# A nanobody at the helical face of Cas2

The target was Cas2, a CRISPR-associated endoribonuclease from Actinomycetes, and the binder was a 119-residue nanobody.

Target sequence: MELLITYDVDTTTPEGERRLRRVAKICEGIGHRVQKSVFEVVCTPPQRLHLEAHLQATIDPTLDSVRIYHLDRGTFHTAKHLGAAIDAAHHDPLII

Starting design: QVQLQESGGGLVQAGGSLRLSCAASGSISSFNVVGWYRQAPGKLRELVAAIYIDGAIFYADSVKGRFTISRDNAKNTVYLQMNSLKAEDTAVYYCNAGPREGGRYKDYWGQGTQVTVSS

Folding the sequences together gives this model.
Amino acid sequence: MELLITYDVDTTTPEGERRLRRVAKICEGIGHRVQKSVFEVVCTPPQRLHLEAHLQATIDPTLDSVRIYHLDRGTFHTAKHLGAAIDAAHHDPLII
Amino acid sequence: QVQLQESGGGLVQAGGSLRLSCAASGSISSFNVVGWYRQAPGKLRELVAAIYIDGAIFYADSVKGRFTISRDNAKNTVYLQMNSLKAEDTAVYYCNAGPREGGRYKDYWGQGTQVTVSS
């Protein structure tokens, strides 16, 4: 299945900055960053449940938001990218 | 190959307690997540509790305050302490783990252990 994940974590405190780093690391562990706070994920149903549960256990629900769009298979292949890319497409490794 | 073995299921009266164990054939600390699913007859399998490599812990709302997940890295075992059991907790409980670092799409499952809560 294909998931599009977007998040907005409150970073006005050191705790918020820590939560942002953890959210980003969770998404990086299973998905591909396409923008600063946007990830494309291809996963199994159990992996989706764990991903959603992990994010829920990490964010502060009074300060942070995460949106998870459940997409049809093949949707990412049709995506059109305009402008600068944050990472190489799904076929190239990130070089840092 | 990684193998997961559950134990500790059985028959218990409502209000009672059980402790489930999930022993791994390799280092449990190398999994991104280890968790417990359950499936009752005629229902979808649901995630009950999970412990993540970064120390985050998840509980389903239906079990919060009654169930406690824990990890013993020395024994390569994850536990689910189930207290104040109710009839609706009756299900087959499955241990689930994965992936290891670099094994992004592979999940590992135990065979399941039956928990039956009687009145």
């Amino acid at each position: 299945m294909e998931l599009l994940i977007t998040y907005d974590v409150d970073t006005t405190t050191p705790e918020g900055e820590r939560r942002l780093r953890r959210v980003a690391k969770i998404c990086e562990g299973i998905g591909h960053r396409v923008q600063k706070s946007v990830f494309e994920v291809v996963c199994t149903p159990p992996q989706r449940l764990h991903l959603e549960a992990h994010l829920q256990a990490t964010i502060d629900p009074t300060l942070d938001s995460v949106r998870i769009y459940h997409l049809d298979r093949g949707t990412f292949h049709t995506a059109k990218h305009l402008g600068a890319a944050i990472d190489a497409a799904h076929h190239d490794p990130l070089i840092i | 190959q990684v193998q997961l073995q559950e134990s500790g299921g059985g028959l218990v009266q409502a209000g009672g307690s059980l402790r489930l164990s999930c022993a791994a054939s390799g280092s449990i600390s190398s999994f991104n997540v280890v968790g417990w699913y359950r499936q009752a007859p005629g229902k979808l399998r649901e995630l009950v509790a999970a412990i993540y490599i970064d120390g985050a812990i998840f509980y389903a709302d239906s079990v919060k305050g009654r169930f406690t997940i824990s990890r013993d890295n020395a024994k390569n075992t994850v536990y689910l302490q189930m207290n104040s059991l109710k009839a609706e907790d009756t299900a087959v409980y499955y241990c689930n783990a994965g992936p290891r670092e670099g094994g992004r799409y592979k999940d590992y499952w135990g065979q399941g252990t039956q928990v039956t809560v009687s009145s």

All structures were modeled, so read every effect on binding as a prediction and none as a measurement. Residues are numbered sequentially along each chain, without an antibody numbering scheme.

The starting design sat against a largely helical surface. Binder residues Val33, Tyr37, Leu47, Tyr52 and Asn96 surrounded the target's His50. CDR2 also reached the target's Arg22, Ala53 and His54, while CDR3 met its Ile30, Val42 and Gln47. Framework residues Tyr37 and Trp109 contacted the target's Pro46.

## CDR2 and CDR1 at the target's histidines

The first replacement was D54F, in CDR2. The binder's Asp54 formed a salt bridge with the target's Arg22, and both packed against and hydrogen-bonded to its His54. Predicted affinity following D54F turned out far lower, and the model could not place the binder reliably. Phenylalanine offers neither a charge nor a side-chain hydrogen bond, probably leaving both partners unsatisfied.

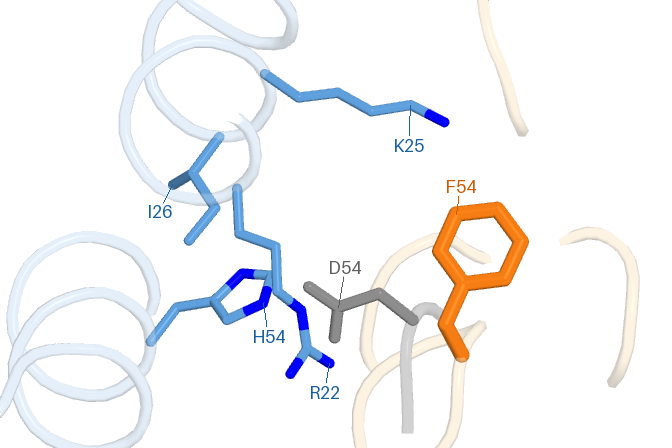
D54F laid onto the earlier pose near target Arg22 and His54, with the old side chain gray, the new one orange and target residues blue. Dashes in these pictures mark polar contacts in a single prediction; some don't hold up in repeat predictions, and the text doesn't count them.

Y52D changed a CDR2 tyrosine that lay against the target's His50, Ala53 and His54 and hydrogen-bonded to the side chain and backbone of His50. This variant had much lower predicted affinity than the starting design, with no dependable pose. A short, charged aspartate presumably could not cover the surface that the ring had.

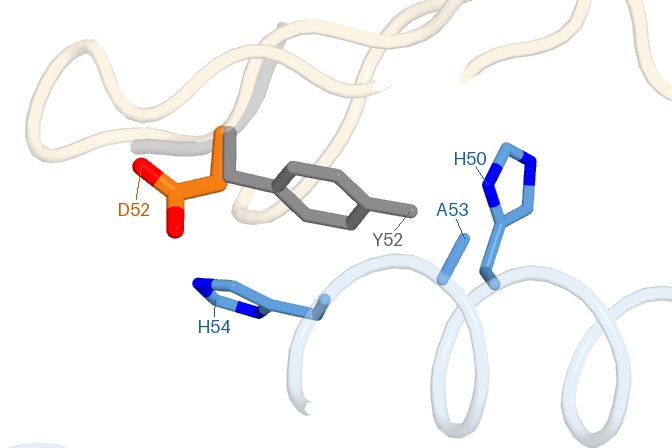
Y52D laid onto the earlier pose, with target His50, Ala53 and His54.

D54W put tryptophan in place of the aspartate bridging to the target's Arg22. Modeled recognition of the target was far poorer, and the binder's position was uncertain. The large indole can donate a hydrogen bond, but it likely made a poor substitute for a compact negative charge.

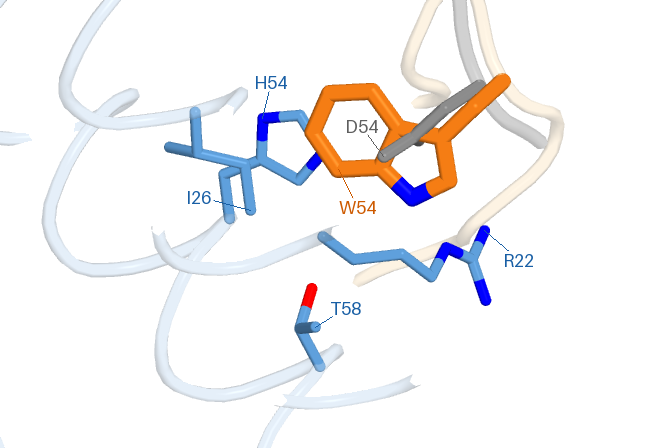
D54W laid onto the earlier pose, with target Arg22, Ile26, His54 and Thr58.

G35S added a side chain in CDR1, where Gly35 only grazed the target's His50. The binder bearing it was predicted to underperform the starting design badly, and no convincing complex emerged. With so many residues gathered around that histidine, there may have been no room even for serine.

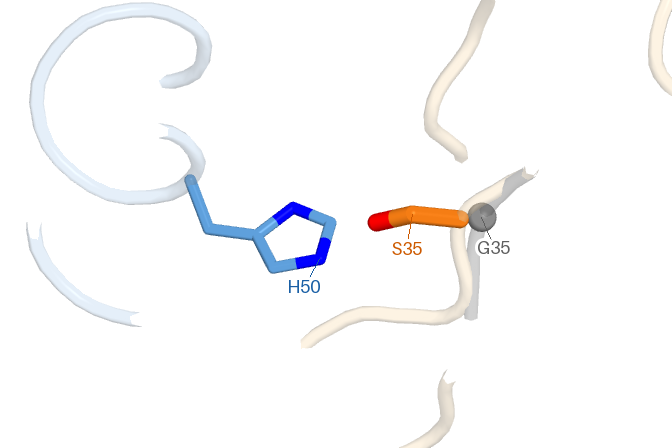
G35S laid onto the earlier pose beside target His50.

## CDR3 and CDR2 on either side of the site

Y105F removed the hydroxyl from a CDR3 tyrosine that packed against the target's Val42 and hydrogen-bonded to its backbone. Computed affinity turned out higher, making this the best design so far. Phe105 gave up the Val42 contacts and just brushed the target's Gln47. The contacts do not explain the gain, though the lost hydrogen bond was evidently dispensable.

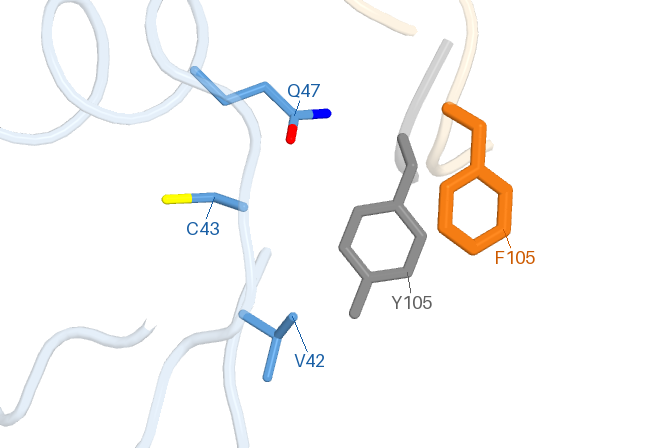
Y105F with target Val42, Cys43 and Gln47.

Y52H, added to that design, exchanged the ring lying across the target's His50 and His54 for an imidazole. Predicted affinity was far below that of the best design so far, without a trustworthy pose. The smaller, more polar ring may have packed less well.

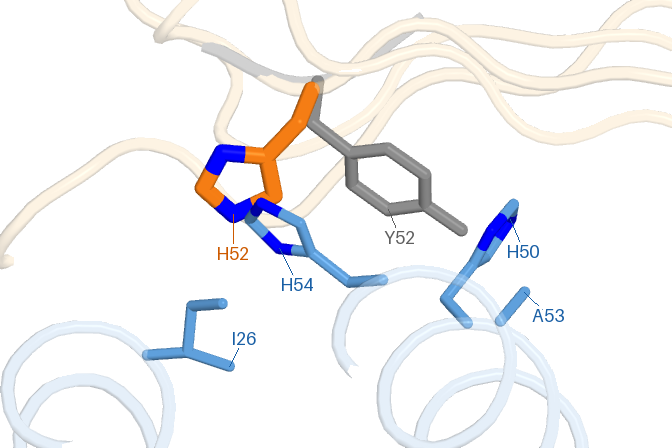
Y52H laid onto the earlier pose, with target Ile26, His50, Ala53 and His54.

P99V changed a CDR3 proline that had no steady contact with the target. In this variant, modeled recognition improved, and Val99 was kept alongside Phe105. The valine made no steady contact either, but the binder's Arg100 gained a hydrogen bond to the backbone of target Gly29, and the backbone of Phe105 gained one to target Gln47. Removing proline's backbone constraint probably let the loop settle differently.

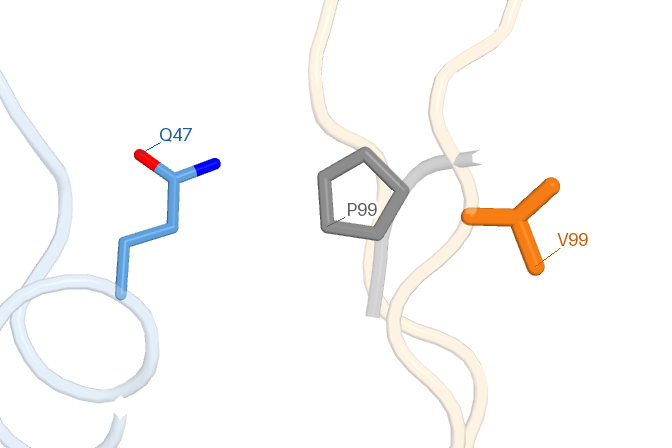
P99V with target Gln47.

D54T placed a small polar residue where aspartate engaged the target's Arg22 and His54. The binder bearing it fell far short of the best design so far in predicted binding and lacked a reliable pose. Since threonine is not bulky, size alone seemed unlikely to explain the behavior of this position.

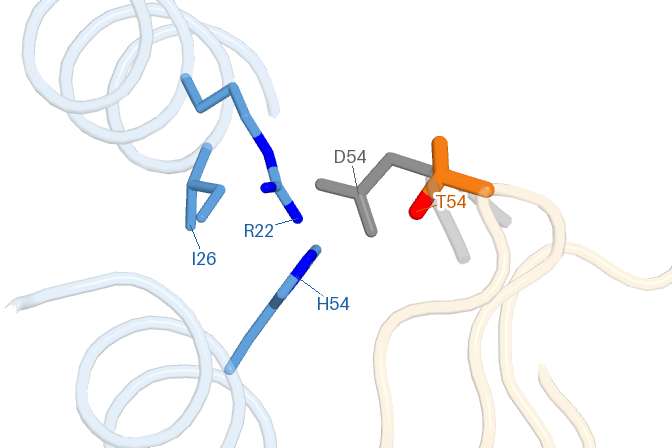
D54T laid onto the earlier pose, with target Arg22, Ile26 and His54.

F105I replaced the phenylalanine that now packed against the target's Gln47 and bonded to it through the backbone. Predicted affinity rose, and Ile105 joined Val99 in the best design so far. The backbone hydrogen bond remained while the packing disappeared. The contacts again give no clear reason, although a branched side chain may have suited the loop's shape.

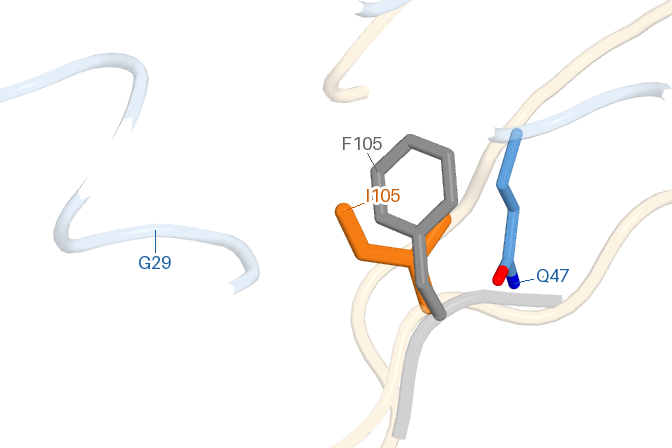
F105I with target Gly29 and Gln47.

## CDR2 along the target's helices

Y52F removed the hydroxyl from the tyrosine that hydrogen-bonded to the target's His50 and packed against His50 and His54. Computed affinity was similar to that of the best design so far, so tyrosine stayed. Phe52 packed against both histidines and the target's Ala53 without hydrogen bonds, and the binder's Tyr37 lost its bond to the backbone of target Pro46. The six-membered ring apparently mattered more than the hydroxyl.

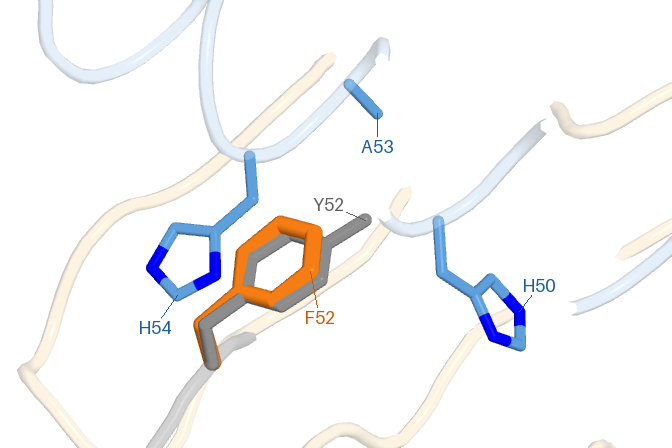
Y52F with target His50, Ala53 and His54.

D54Y offered a ring and a hydroxyl in place of the aspartate paired with the target's Arg22 and His54. Predicted recognition was much poorer, with no well-defined placement. A neutral hydroxyl on a long side chain probably could not stand in for the carboxylate.

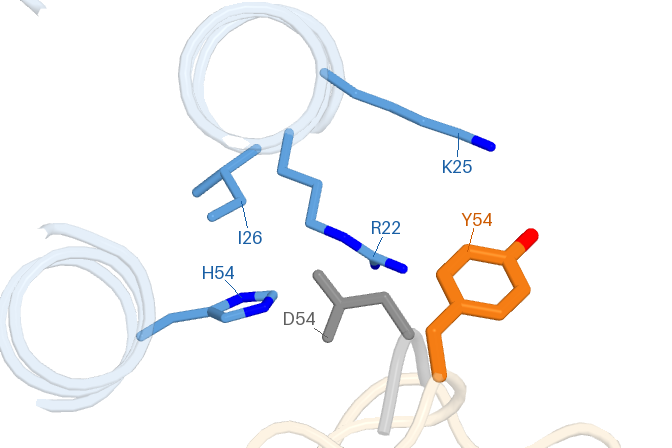
D54Y laid onto the earlier pose, with target Arg22, Lys25, Ile26 and His54.

Y52H was then tried with Val99 and Ile105 present, again replacing the tyrosine bonded to the target's His50. This binder was predicted to underperform the best design so far, though by less than in the earlier comparison. His52 packed against both target histidines and hydrogen-bonded to His54 instead of His50. The binder's Phe58, Asn96 and Ile105 gained packing against target Gln56, His50 and Ile30, respectively, while Tyr37 lost its bond to target Pro46. Phe52 had shed that bond without penalty, so the smaller, more polar ring was the likelier cause.

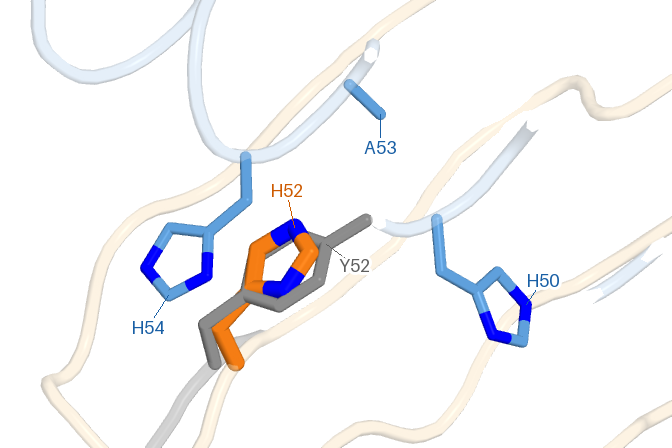
Y52H with target His50, Ala53 and His54.

A56E lengthened a CDR2 alanine that lightly touched the target's His54, Ala57 and Thr58. Predicted affinity turned out lower. Glu56 formed a salt bridge with the target's Arg22 and packed against Arg22, His54 and Ala57, while the binder's Arg100 stopped packing against target Gly29. A second acid may have competed with Asp54, so an added salt bridge need not be a net gain.

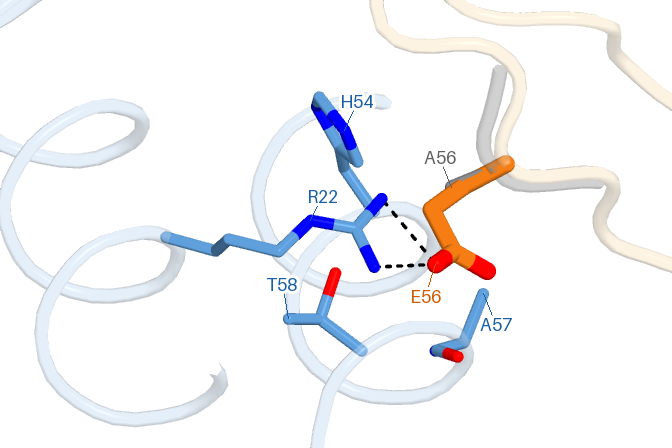
A56E with target Arg22, His54, Ala57 and Thr58.

## The CDR3 contacts and the middle of the interface

R100Y replaced the CDR3 arginine that lay against the target's Gly29 and hydrogen-bonded to its backbone. The variant had lower computed affinity than the best design so far. Tyr100 hardly reached Gly29, suggesting that arginine's flexible reach and hydrogen-bond donors suited this spot better than a rigid ring.

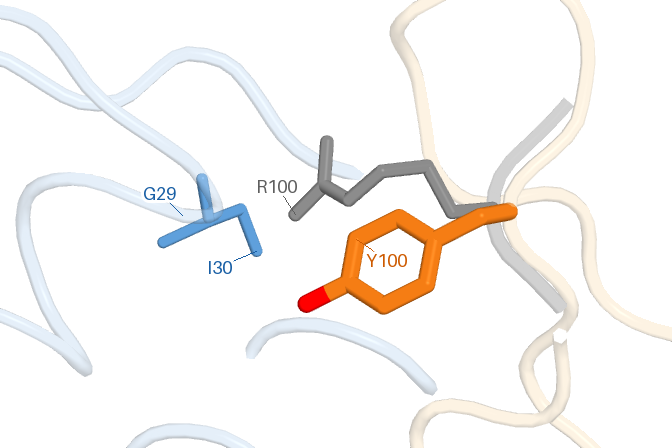
R100Y with target Gly29 and Ile30.

D107S shortened a CDR3 aspartate that, in the best design so far, hydrogen-bonded to Thr44 in a target loop. Modeled recognition was far poorer, and the pose was unresolved. Serine may have lacked the reach or charge to keep that bond.

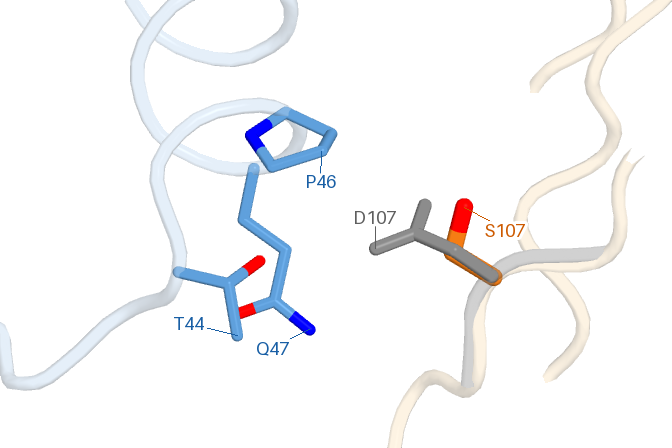
D107S laid onto the earlier pose, with target Thr44, Pro46 and Gln47.

D54N exchanged the carboxylate facing the target's Arg22 and His54 for an amide. The binder bearing it was predicted to do far worse and could not be placed with confidence. Asparagine nearly matches aspartate in shape and can still hydrogen-bond, which pointed to the negative charge as the feature missing from every replacement here.

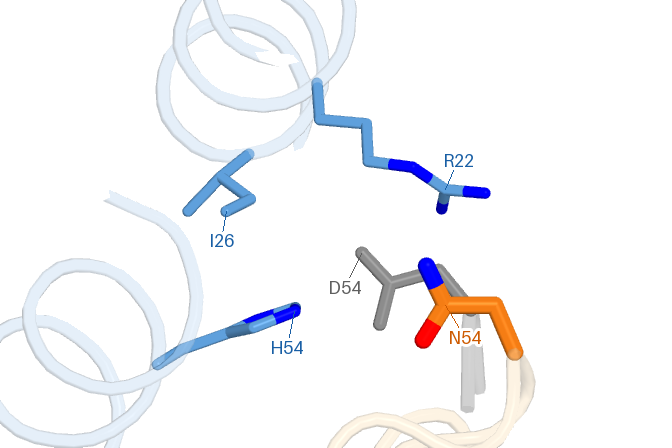
D54N laid onto the earlier pose, with target Arg22, Ile26 and His54.

A50Q enlarged a CDR2 alanine that made only slight contact with the target's His50. Predicted affinity dropped steeply, leaving no credible pose. As with Gly35, a light contact may have marked a tight space with little room to fill.

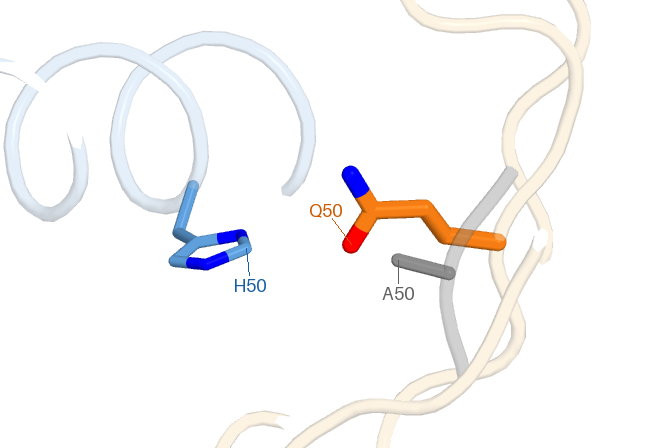
A50Q beside target His50.

D107T put threonine in place of the aspartate bonded to the target's Thr44. Computed affinity was far below that of the best design so far, again without a settled pose. Together with the serine variant, this suggested that a short side chain with a hydroxyl could not do the carboxylate's job.

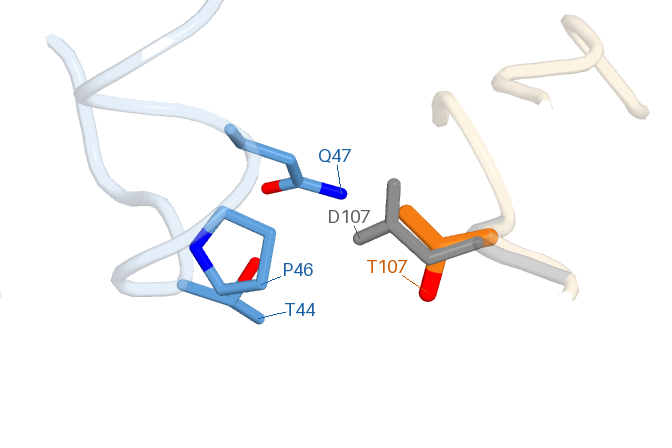
D107T laid onto the earlier pose, with target Thr44, Pro46 and Gln47.

## What this surface asks of a binder

The best design overall carried P99V and Y105I, the latter reached through phenylalanine. Its predicted binding was far better than that of the starting design, and its interface was modeled with confidence.

Final design: QVQLQESGGGLVQAGGSLRLSCAASGSISSFNVVGWYRQAPGKLRELVAAIYIDGAIFYADSVKGRFTISRDNAKNTVYLQMNSLKAEDTAVYYCNAGVREGGRIKDYWGQGTQVTVSS

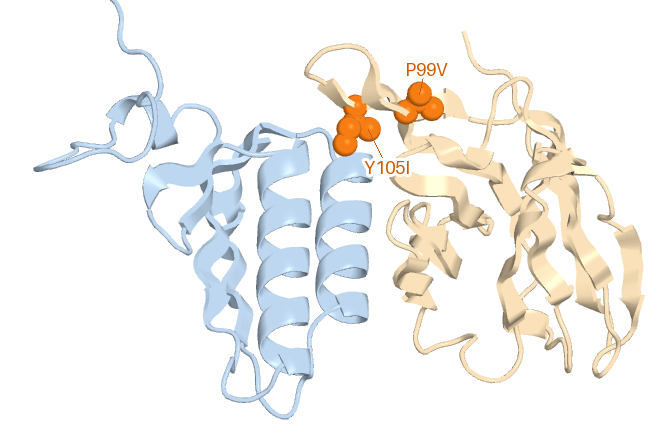
The final complex, with the target pale blue, the binder pale orange and the side chains that differ from the start as orange spheres.

The predictions favor a close fit around the target's His50, with tyrosine or phenylalanine at binder position 52 and the small Gly35 and Ala50 left in place. The binder's Val33, Tyr37, Leu47, Phe58, Asn96 and Trp109 also contacted the target, but were never varied.

Around that center, they favor Asp54 facing the target's Arg22 and His54, Asp107 facing its Thr44, and Arg100 reaching the backbone of its Gly29. Within CDR3, they prefer valine to proline at 99 and isoleucine to either aromatic residue tried at 105, probably for the sake of loop shape.

The predictions argue against neutral replacements for either aspartate, added bulk at binder positions 35 and 50, aspartate or histidine at 52, tyrosine at 100, and a second acid at 56.